User: The site on this MoaD/ThiS family protein from Chloroflexota mixes long, charged side chains with hydrophobic ones and prolines. How should an antibody Fv meet such a surface?

The target sequence is MRPLMSITVEAGGSLKARIVPHLTLKDVPTVGQAIERLRLPPDVALIMLVNGRIAHWTTELQDGDVLQLLPTIGGGAISITTAR

The starting Fv is VH: DVQLQESGPSLVKPSQTLSLTCSVTGDSITDDEWSWIRKFPGNRLEYMGYVTYDGPPVYNPSLKSRISITRDTSKNQYYLDLNSVTTEDTATYYCANRYVEYWGQGTLVTVSA VL: DIVLTQSPATLSVTPGNSVSLSCRASQSIESFLHWYQQKSHESPRLLIKYASYLESGIPSRFRGRGRGTRFRLSINSVETEDFGMYFCQQDFPLILTFGGGTKLEIK

Co-folded model of the target and the binder:
């Protein structure tokens, strides 16, 4: 029952259909755990930013962070499955 | 293991409110988001909506004016209230997590005069 | 709303034979399609997530394929425990929808 850390998720592209604007996630200590909470397919290709900086699956999240998720077109970016 | 159990009346009269409880064990309800699903006679499934961690619930537009999903973290339970029921609300009601990875056993609710 | 249309409505098969069930979406749902089995008097059981990822504990005779608007569930060498209802389900938008189901029954 401790105070939970929370982050804000901002989705781009087709992900806007399933991720509400300014979605809050609690108790997600890494980017990878946030992605798993969102139930995204293992093969979705994303650019991930934490507070505007490129992030990785293992990047740690802090209270108040903003996680941006930007689907890639044409497969030119590192996919979530390869970034593990 | 997460386990979900529905409880509530099996018979409700038309125009009344159908109220159900889902008891969650094996996990805290604060660790997921929680939903209600119903299965009509004839095997049609309808996702009714879910309660979020700390934002407003999200409801199926077809039920929006009649449905309320709430939770009580101290009891590790969440609830369905469906107002102004008719015989067309007769169904088996299931609790589930938001993404329908876990299902309760289901409870049949008959709406009849 | 995204409509999922399952066909056929009923599929009769002799155990040992293979079958394929169809689910079609009214618009692209990418790979956000999942398959459930429901036997009489039981709760639905998740078989496959994201069109093709087999859930833990589900026999390898089940296989899913598809992306976009067209999806299939295949069962190689149907066993007697496989008879029942099969539902597809999408979660691409916020409110999930289910297909109308395919009843798999003994021939």

Expert: It has to repay the cost of stripping water from charged groups while fitting the nonpolar patches. Every structure and outcome here is a prediction, with no measurement behind it. H: and L: mark the binder's heavy and light chains, each numbered sequentially, and unprefixed residues belong to the target. Each candidate is compared with the reference, the best design so far.

User: Does L:p.Pro93Asn make the binder less effective?

Expert: No, it is predicted to be more effective. In CDR-L3, the proline only grazes Ala17 and Arg18, whereas asparagine rests against Ala17. Removing the proline ring may let the loop settle more comfortably. This candidate becomes the reference.

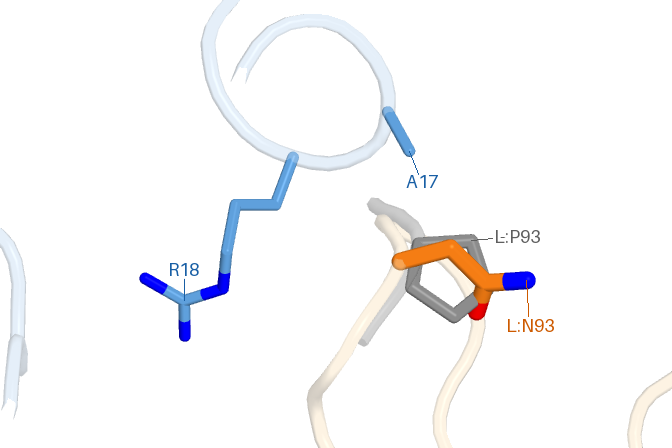
L:p.Pro93Asn beside Ala17 and Arg18, with the old side chain gray, the new one orange and target residues blue. These views use one predicted model apiece and draw its polar contacts as dashes; only those that persist from model to model count as bonds in the text.

User: Do H:p.Gly55Asn and L:p.Phe92Lys together push affinity up or down?

Expert: Up, in the prediction. In CDR-H2, glycine has no lasting contact, but asparagine lies against Thr24 and hydrogen-bonds to its backbone. Neighboring H:Asp54 gains packing on Thr24 and Lys26. In CDR-L3, phenylalanine's packing on Ser14 gives way to lysine's faint contacts with Ser14, Ala17 and Arg18, and L:Asn93 stops packing on Ala17. The new hydrogen bond is a plausible cause, but the mutations cannot be credited separately. Both enter the reference.

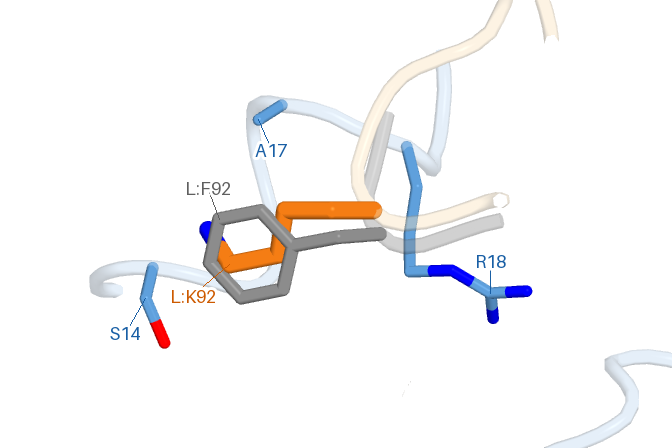
L:p.Phe92Lys with Ser14, Ala17 and Arg18.

User: Suppose I introduce H:p.Tyr53Trp. What happens to binding?

Expert: Predicted binding stays put. Either ring at this CDR-H2 position leans on Lys26, so the larger one seems to add nothing useful. The reference keeps tyrosine.

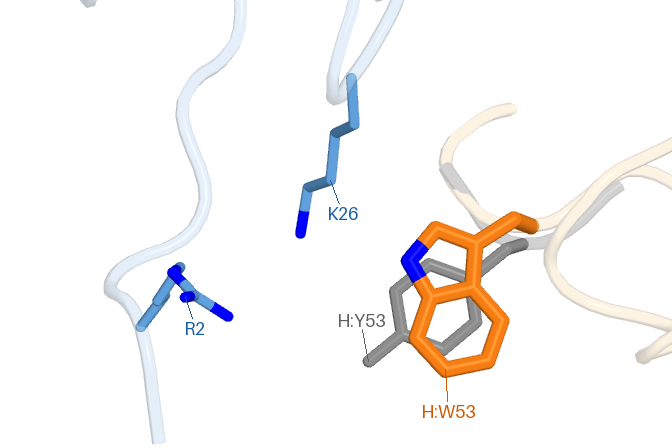
H:p.Tyr53Trp near Arg2 and Lys26.

User: Would the H:p.Asn55Leu candidate outcompete the reference?

Expert: Plausibly not; they are modelled as evenly matched. Leucine gives up the bond to the Thr24 backbone and packs against Leu23. H:Asp54 trades its packing on Thr24 and Lys26 for a hydrogen bond to Thr24, which may compensate, while L:Tyr50 loses its bond to the Arg39 backbone. Asparagine stays.

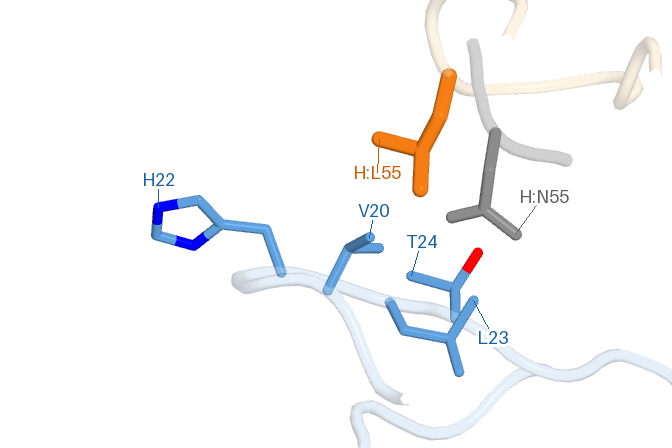
H:p.Asn55Leu with Val20, His22, Leu23 and Thr24.

User: Is L:p.Asp91Arg bad news for binding?

Expert: Yes, predicted binding suffers. This CDR-L3 aspartate holds Arg18 through a salt bridge and a backbone hydrogen bond. Arginine preserves only the backbone bond and puts positive charge beside positive charge, which probably explains the loss. The mutation is dropped.

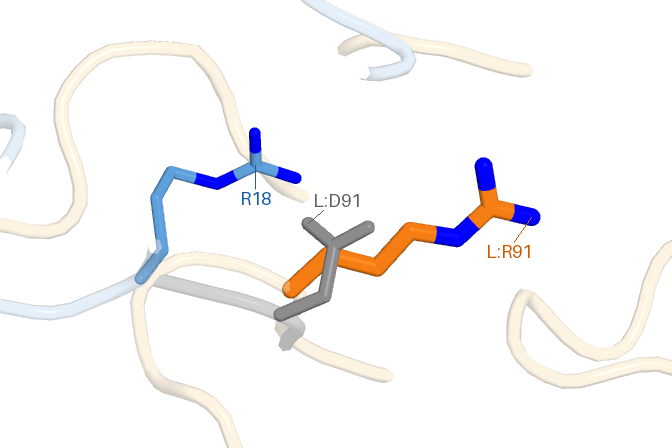
L:p.Asp91Arg next to Arg18.

User: Does L:p.Tyr53Ser weaken the binder?

Expert: No, it is computed to be about equally effective. The CDR-L2 tyrosine lies on Pro42 and hydrogen-bonds to Asp43, while serine makes no consistent contact. Those interactions apparently contribute little. The reference is unchanged.

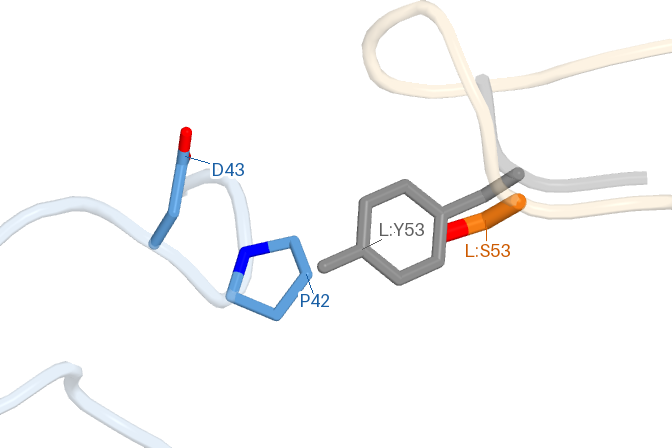
L:p.Tyr53Ser near Pro42 and Asp43.

User: Which way does H:p.Tyr53Phe move affinity?

Expert: Neither way, the prediction suggests. Without the hydroxyl, the ring no longer stays against Lys26, and elsewhere L:Lys92 gains a hydrogen bond to the Ser14 backbone. Together with the tryptophan result, this suggests that the choice of aromatic ring matters little here. Tyrosine remains.

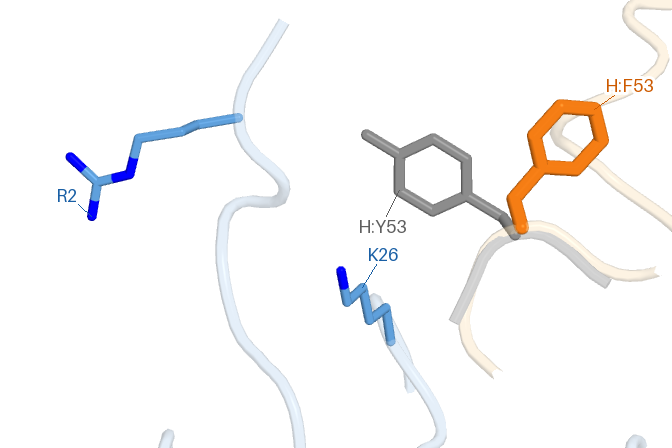
H:p.Tyr53Phe near Arg2 and Lys26.

User: If I introduce H:p.Asn97Asp, what happens?

Expert: Predicted binding decreases sharply. Both residues at this CDR-H3 position only brush Arg39, and the acid forms no salt bridge. The contacts don't explain the drop. Asparagine might support the loop's shape, or a charge might be costly there. The reference keeps it.

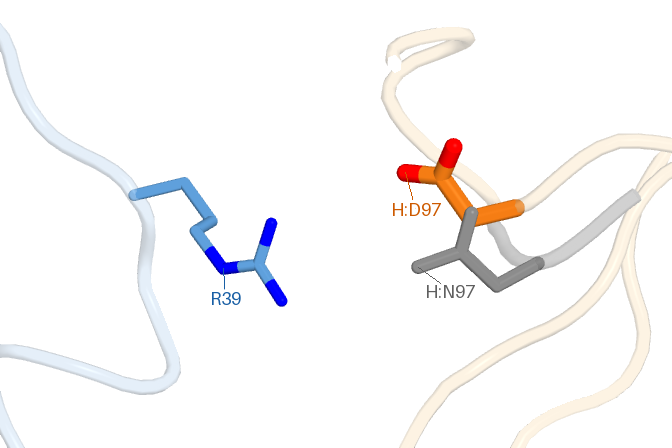
H:p.Asn97Asp near Arg39.

User: Would L:p.Tyr50Lys outcompete the reference?

Expert: No, it is expected to lose by a wide margin. This CDR-L2 tyrosine spreads across Arg39, Leu40, Pro41 and Pro42 and hydrogen-bonds to the Arg39 backbone. With lysine, the complex cannot be placed reliably, so its contacts are unknown. A flexible cation is probably a poor substitute for a flat ring against prolines and an arginine. Tyrosine stays.

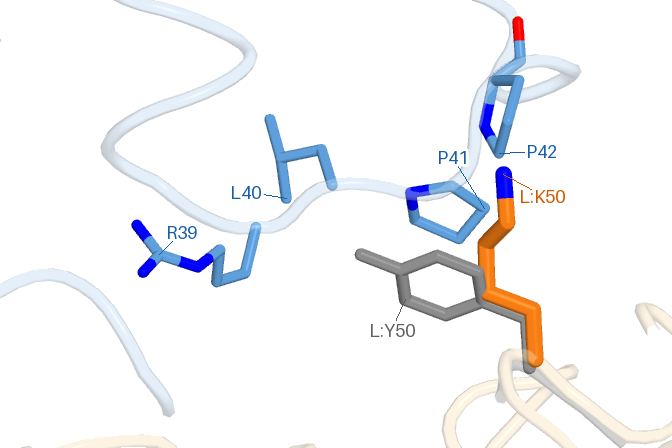
L:p.Tyr50Lys laid onto the earlier design's pose, with Arg39, Leu40, Pro41 and Pro42.

User: Straight answer: does H:p.Tyr99Trp hurt?

Expert: No, the prediction is neutral. The CDR-H3 tyrosine sits against Arg39, and tryptophan keeps that contact while also reaching Arg18. Both offer a flat face suited to arginine, and the extra reach brings no evident benefit. The reference stands.

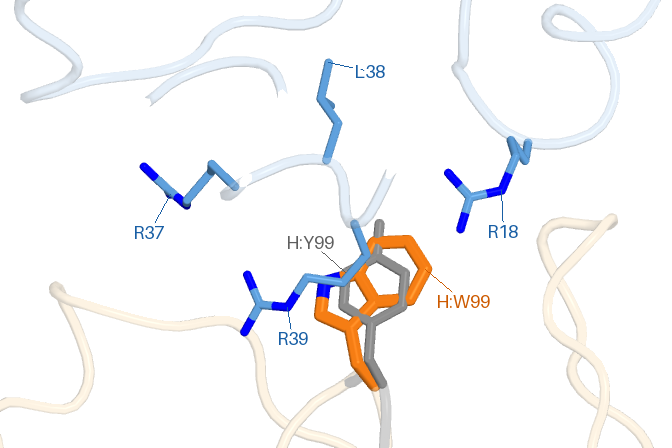
H:p.Tyr99Trp with Arg18, Arg37, Leu38 and Arg39.

User: Do H:p.Tyr99Phe and H:p.Glu101Asp together make the binder less effective?

Expert: Yes, less effective, as modelled. Phenylalanine keeps the packing on Arg39 and adds Leu38, and the shorter acid, also in CDR-H3, still pairs with Arg39. Farther away, the salt bridge from H:Asp54 to Lys26 and the hydrogen bond from L:Glu30 to Ser14 disappear. The binder may shift to accommodate the pair, though neither mutation can be singled out. Neither is kept.

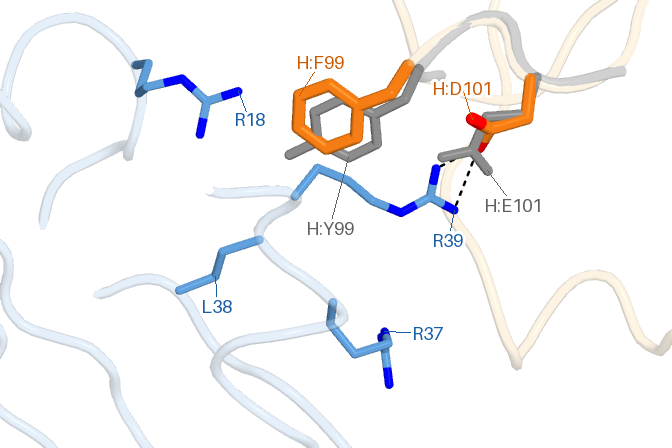
H:p.Tyr99Phe and H:p.Glu101Asp with Arg18, Arg37, Leu38 and Arg39.

User: What is your view of H:p.Asp54Met: affinity up or down?

Expert: Up, by prediction. The CDR-H2 aspartate packs on Thr24 and Lys26 and forms a salt bridge with the lysine, while methionine retains only the Thr24 packing. Lys26 finds new partners in CDR-H1, a salt bridge with H:Asp31 and a hydrogen bond with the H:Thr30 backbone. L:Glu30 loses its bond to Ser14. A nonpolar side chain may suit Thr24 while freeing the lysine for a better arrangement. This becomes the reference.

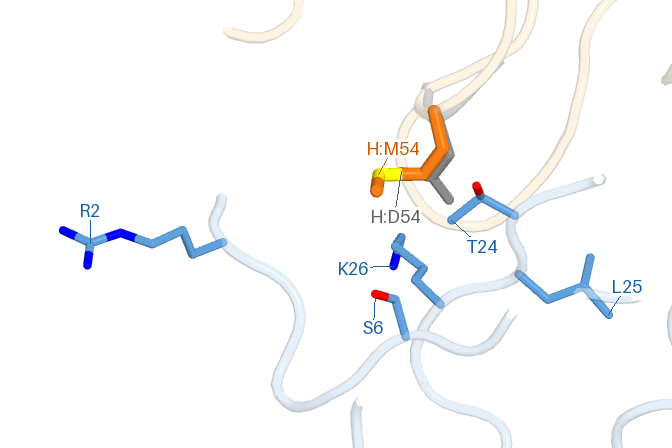
H:p.Asp54Met with Arg2, Ser6, Thr24, Leu25 and Lys26.

User: Say I introduce H:p.Asp31Tyr. How does binding respond?

Expert: Predicted binding decreases. The aspartate pairs with Lys26, despite sitting near the like-charged Asp27. Tyrosine packs on Leu4 and Lys26 instead, and the hydrogen bonds from H:Thr30 to Lys26 and from H:Asn55 to Thr24 vanish. Packing seemingly cannot replace this polar network, so aspartate stays.

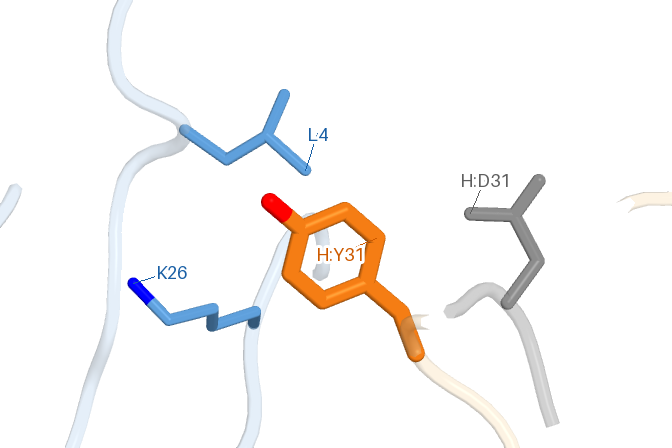
H:p.Asp31Tyr beside Leu4 and Lys26.

User: Would a candidate with H:p.Met54Asp and L:p.Lys92Phe beat the reference?

Expert: No, it is predicted to lose. These reversions restore the salt bridge from H:Asp54 to Lys26 and put phenylalanine against Ser14 and Ala17, which lysine only skims. L:Glu30 regains Ser14 and L:Asn93 regains Ala17, but H:Thr30 and H:Asp31 release Lys26. That fits the earlier gain from methionine, while leaving the separate effect of position L:92 unresolved. The reference holds.

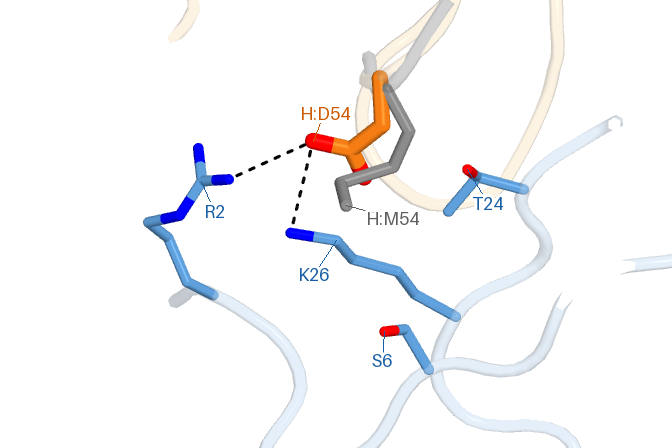
H:p.Met54Asp with Arg2, Ser6, Thr24 and Lys26.

User: Are L:p.Glu30Leu and L:p.Leu94Tyr together bad news?

Expert: Yes, predicted binding suffers badly. In CDR-L1, both glutamate and leucine hardly reach Ser14. In CDR-L3, L:Leu94 packs on Arg18 and Val20 and shares a backbone hydrogen bond with Ala17. Tyrosine keeps all that, adds packing on Ala17 and Ile19, and bonds to the backbones of Lys16, Ile19 and Val20. These richer contacts don't account for the decline, and either mutation could be responsible. Both are dropped.

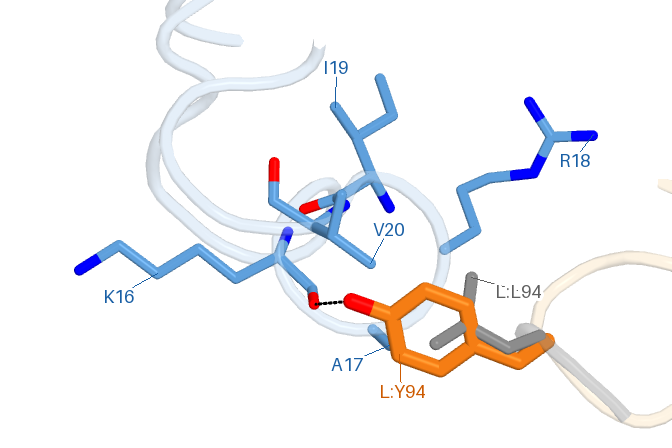
L:p.Leu94Tyr with Lys16, Ala17, Arg18, Ile19 and Val20.

User: On the current reference, does H:p.Asn55Leu make the binder less effective?

Expert: Yes, far less effective in the prediction. The bond to the Thr24 backbone goes, and leucine only grazes Val20 and Leu23. This mutation is neutral beside H:Asp54, which can take over hydrogen bonding to Thr24. H:Met54 offers no comparable substitute, which may be why asparagine now matters so much. It stays.

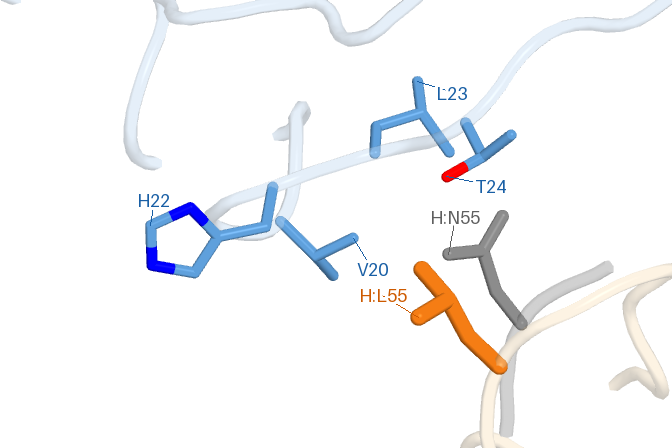
H:p.Asn55Leu with Val20, His22, Leu23 and Thr24.

User: Do H:p.Asp31Leu and L:p.Phe32Val push affinity up or down?

Expert: Down, steeply, as computed. The pair removes the acid that holds Lys26 and the CDR-L1 ring that covers Arg18, Leu40 and Pro41. No dependable binding arrangement emerges, so the new contacts are unknown. Losing a charge partner and a broad packing surface together may be too much, but their shares cannot be separated. Neither is carried forward.

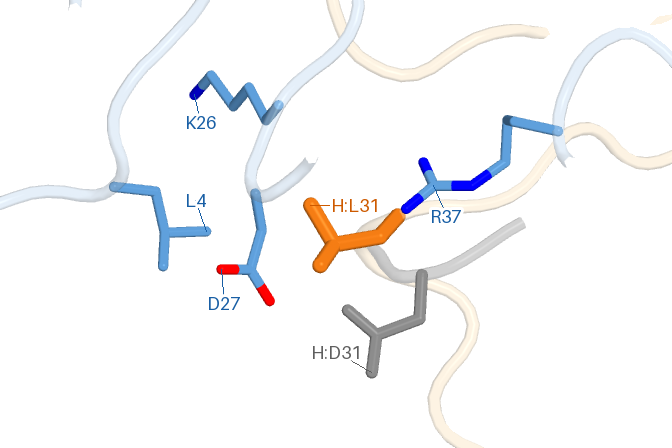
H:p.Asp31Leu with Leu4, Lys26, Asp27 and Arg37.

User: What happens if I introduce L:p.Tyr53Arg and L:p.Asn93Gly?

Expert: Predicted binding stays about the same. Arginine only brushes Pro42, where tyrosine packs, and glycine skims Ala17 and Arg18 much as asparagine does. This fits a tolerant position L:53, and hints that the early gain at L:93 comes from losing proline. The reference is retained.

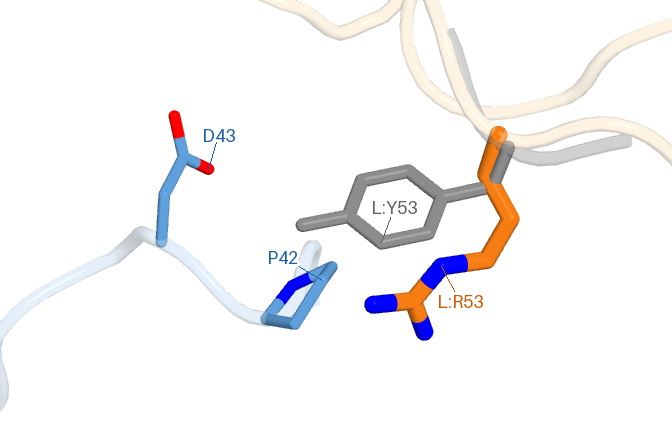
L:p.Tyr53Arg near Pro42 and Asp43.

User: Which design comes out best overall?

Expert: The one carrying L:p.Pro93Asn, L:p.Phe92Lys, H:p.Gly55Asn and H:p.Asp54Met. It is predicted to bind far better than the starting Fv, with a confidently modelled interface.

Its sequence is VH: DVQLQESGPSLVKPSQTLSLTCSVTGDSITDDEWSWIRKFPGNRLEYMGYVTYMNPPVYNPSLKSRISITRDTSKNQYYLDLNSVTTEDTATYYCANRYVEYWGQGTLVTVSA VL: DIVLTQSPATLSVTPGNSVSLSCRASQSIESFLHWYQQKSHESPRLLIKYASYLESGIPSRFRGRGRGTRFRLSINSVETEDFGMYFCQQDKNLILTFGGGTKLEIK

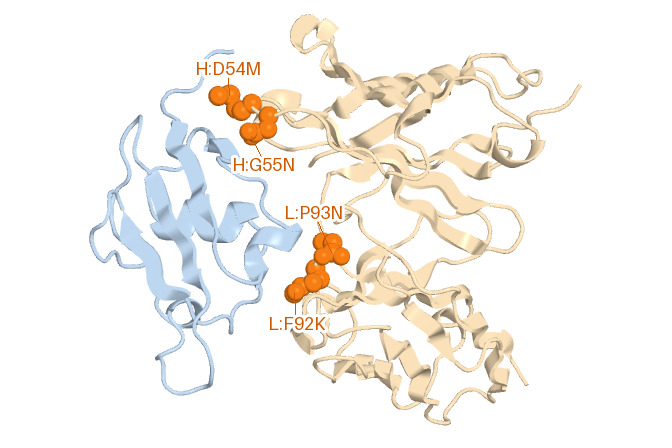
The whole final complex, with the target pale blue, the binder pale orange and side chains that differ from the start as orange spheres.

User: So what does this target want from a binder?

Expert: The predictions favor well-placed acids facing its positive charges: L:Asp91 for Arg18 and H:Asp31 for Lys26. H:Asp32 and H:Glu101 pair with Arg39, though neither is varied alone. They also favor aromatic cover from Arg39 to Pro42, above all by L:Tyr50, with L:Phe32 and tyrosine or tryptophan at H:99 alongside. At Thr24, they favor nonpolar H:Met54 paired with hydrogen-bonding H:Asn55. In CDR-L3, asparagine is preferred to proline at L:93, while H:53 accepts different aromatic rings and L:53 tolerates wider changes.

They argue against positive charges at L:91 or L:50, hydrophobic replacements for H:Asp31, aspartate at H:97, and leucine at H:55 once H:54 is methionine. Combining leucine at L:30 with tyrosine at L:94 is also disfavored, a reminder that extra contacts alone do not ensure better predicted binding.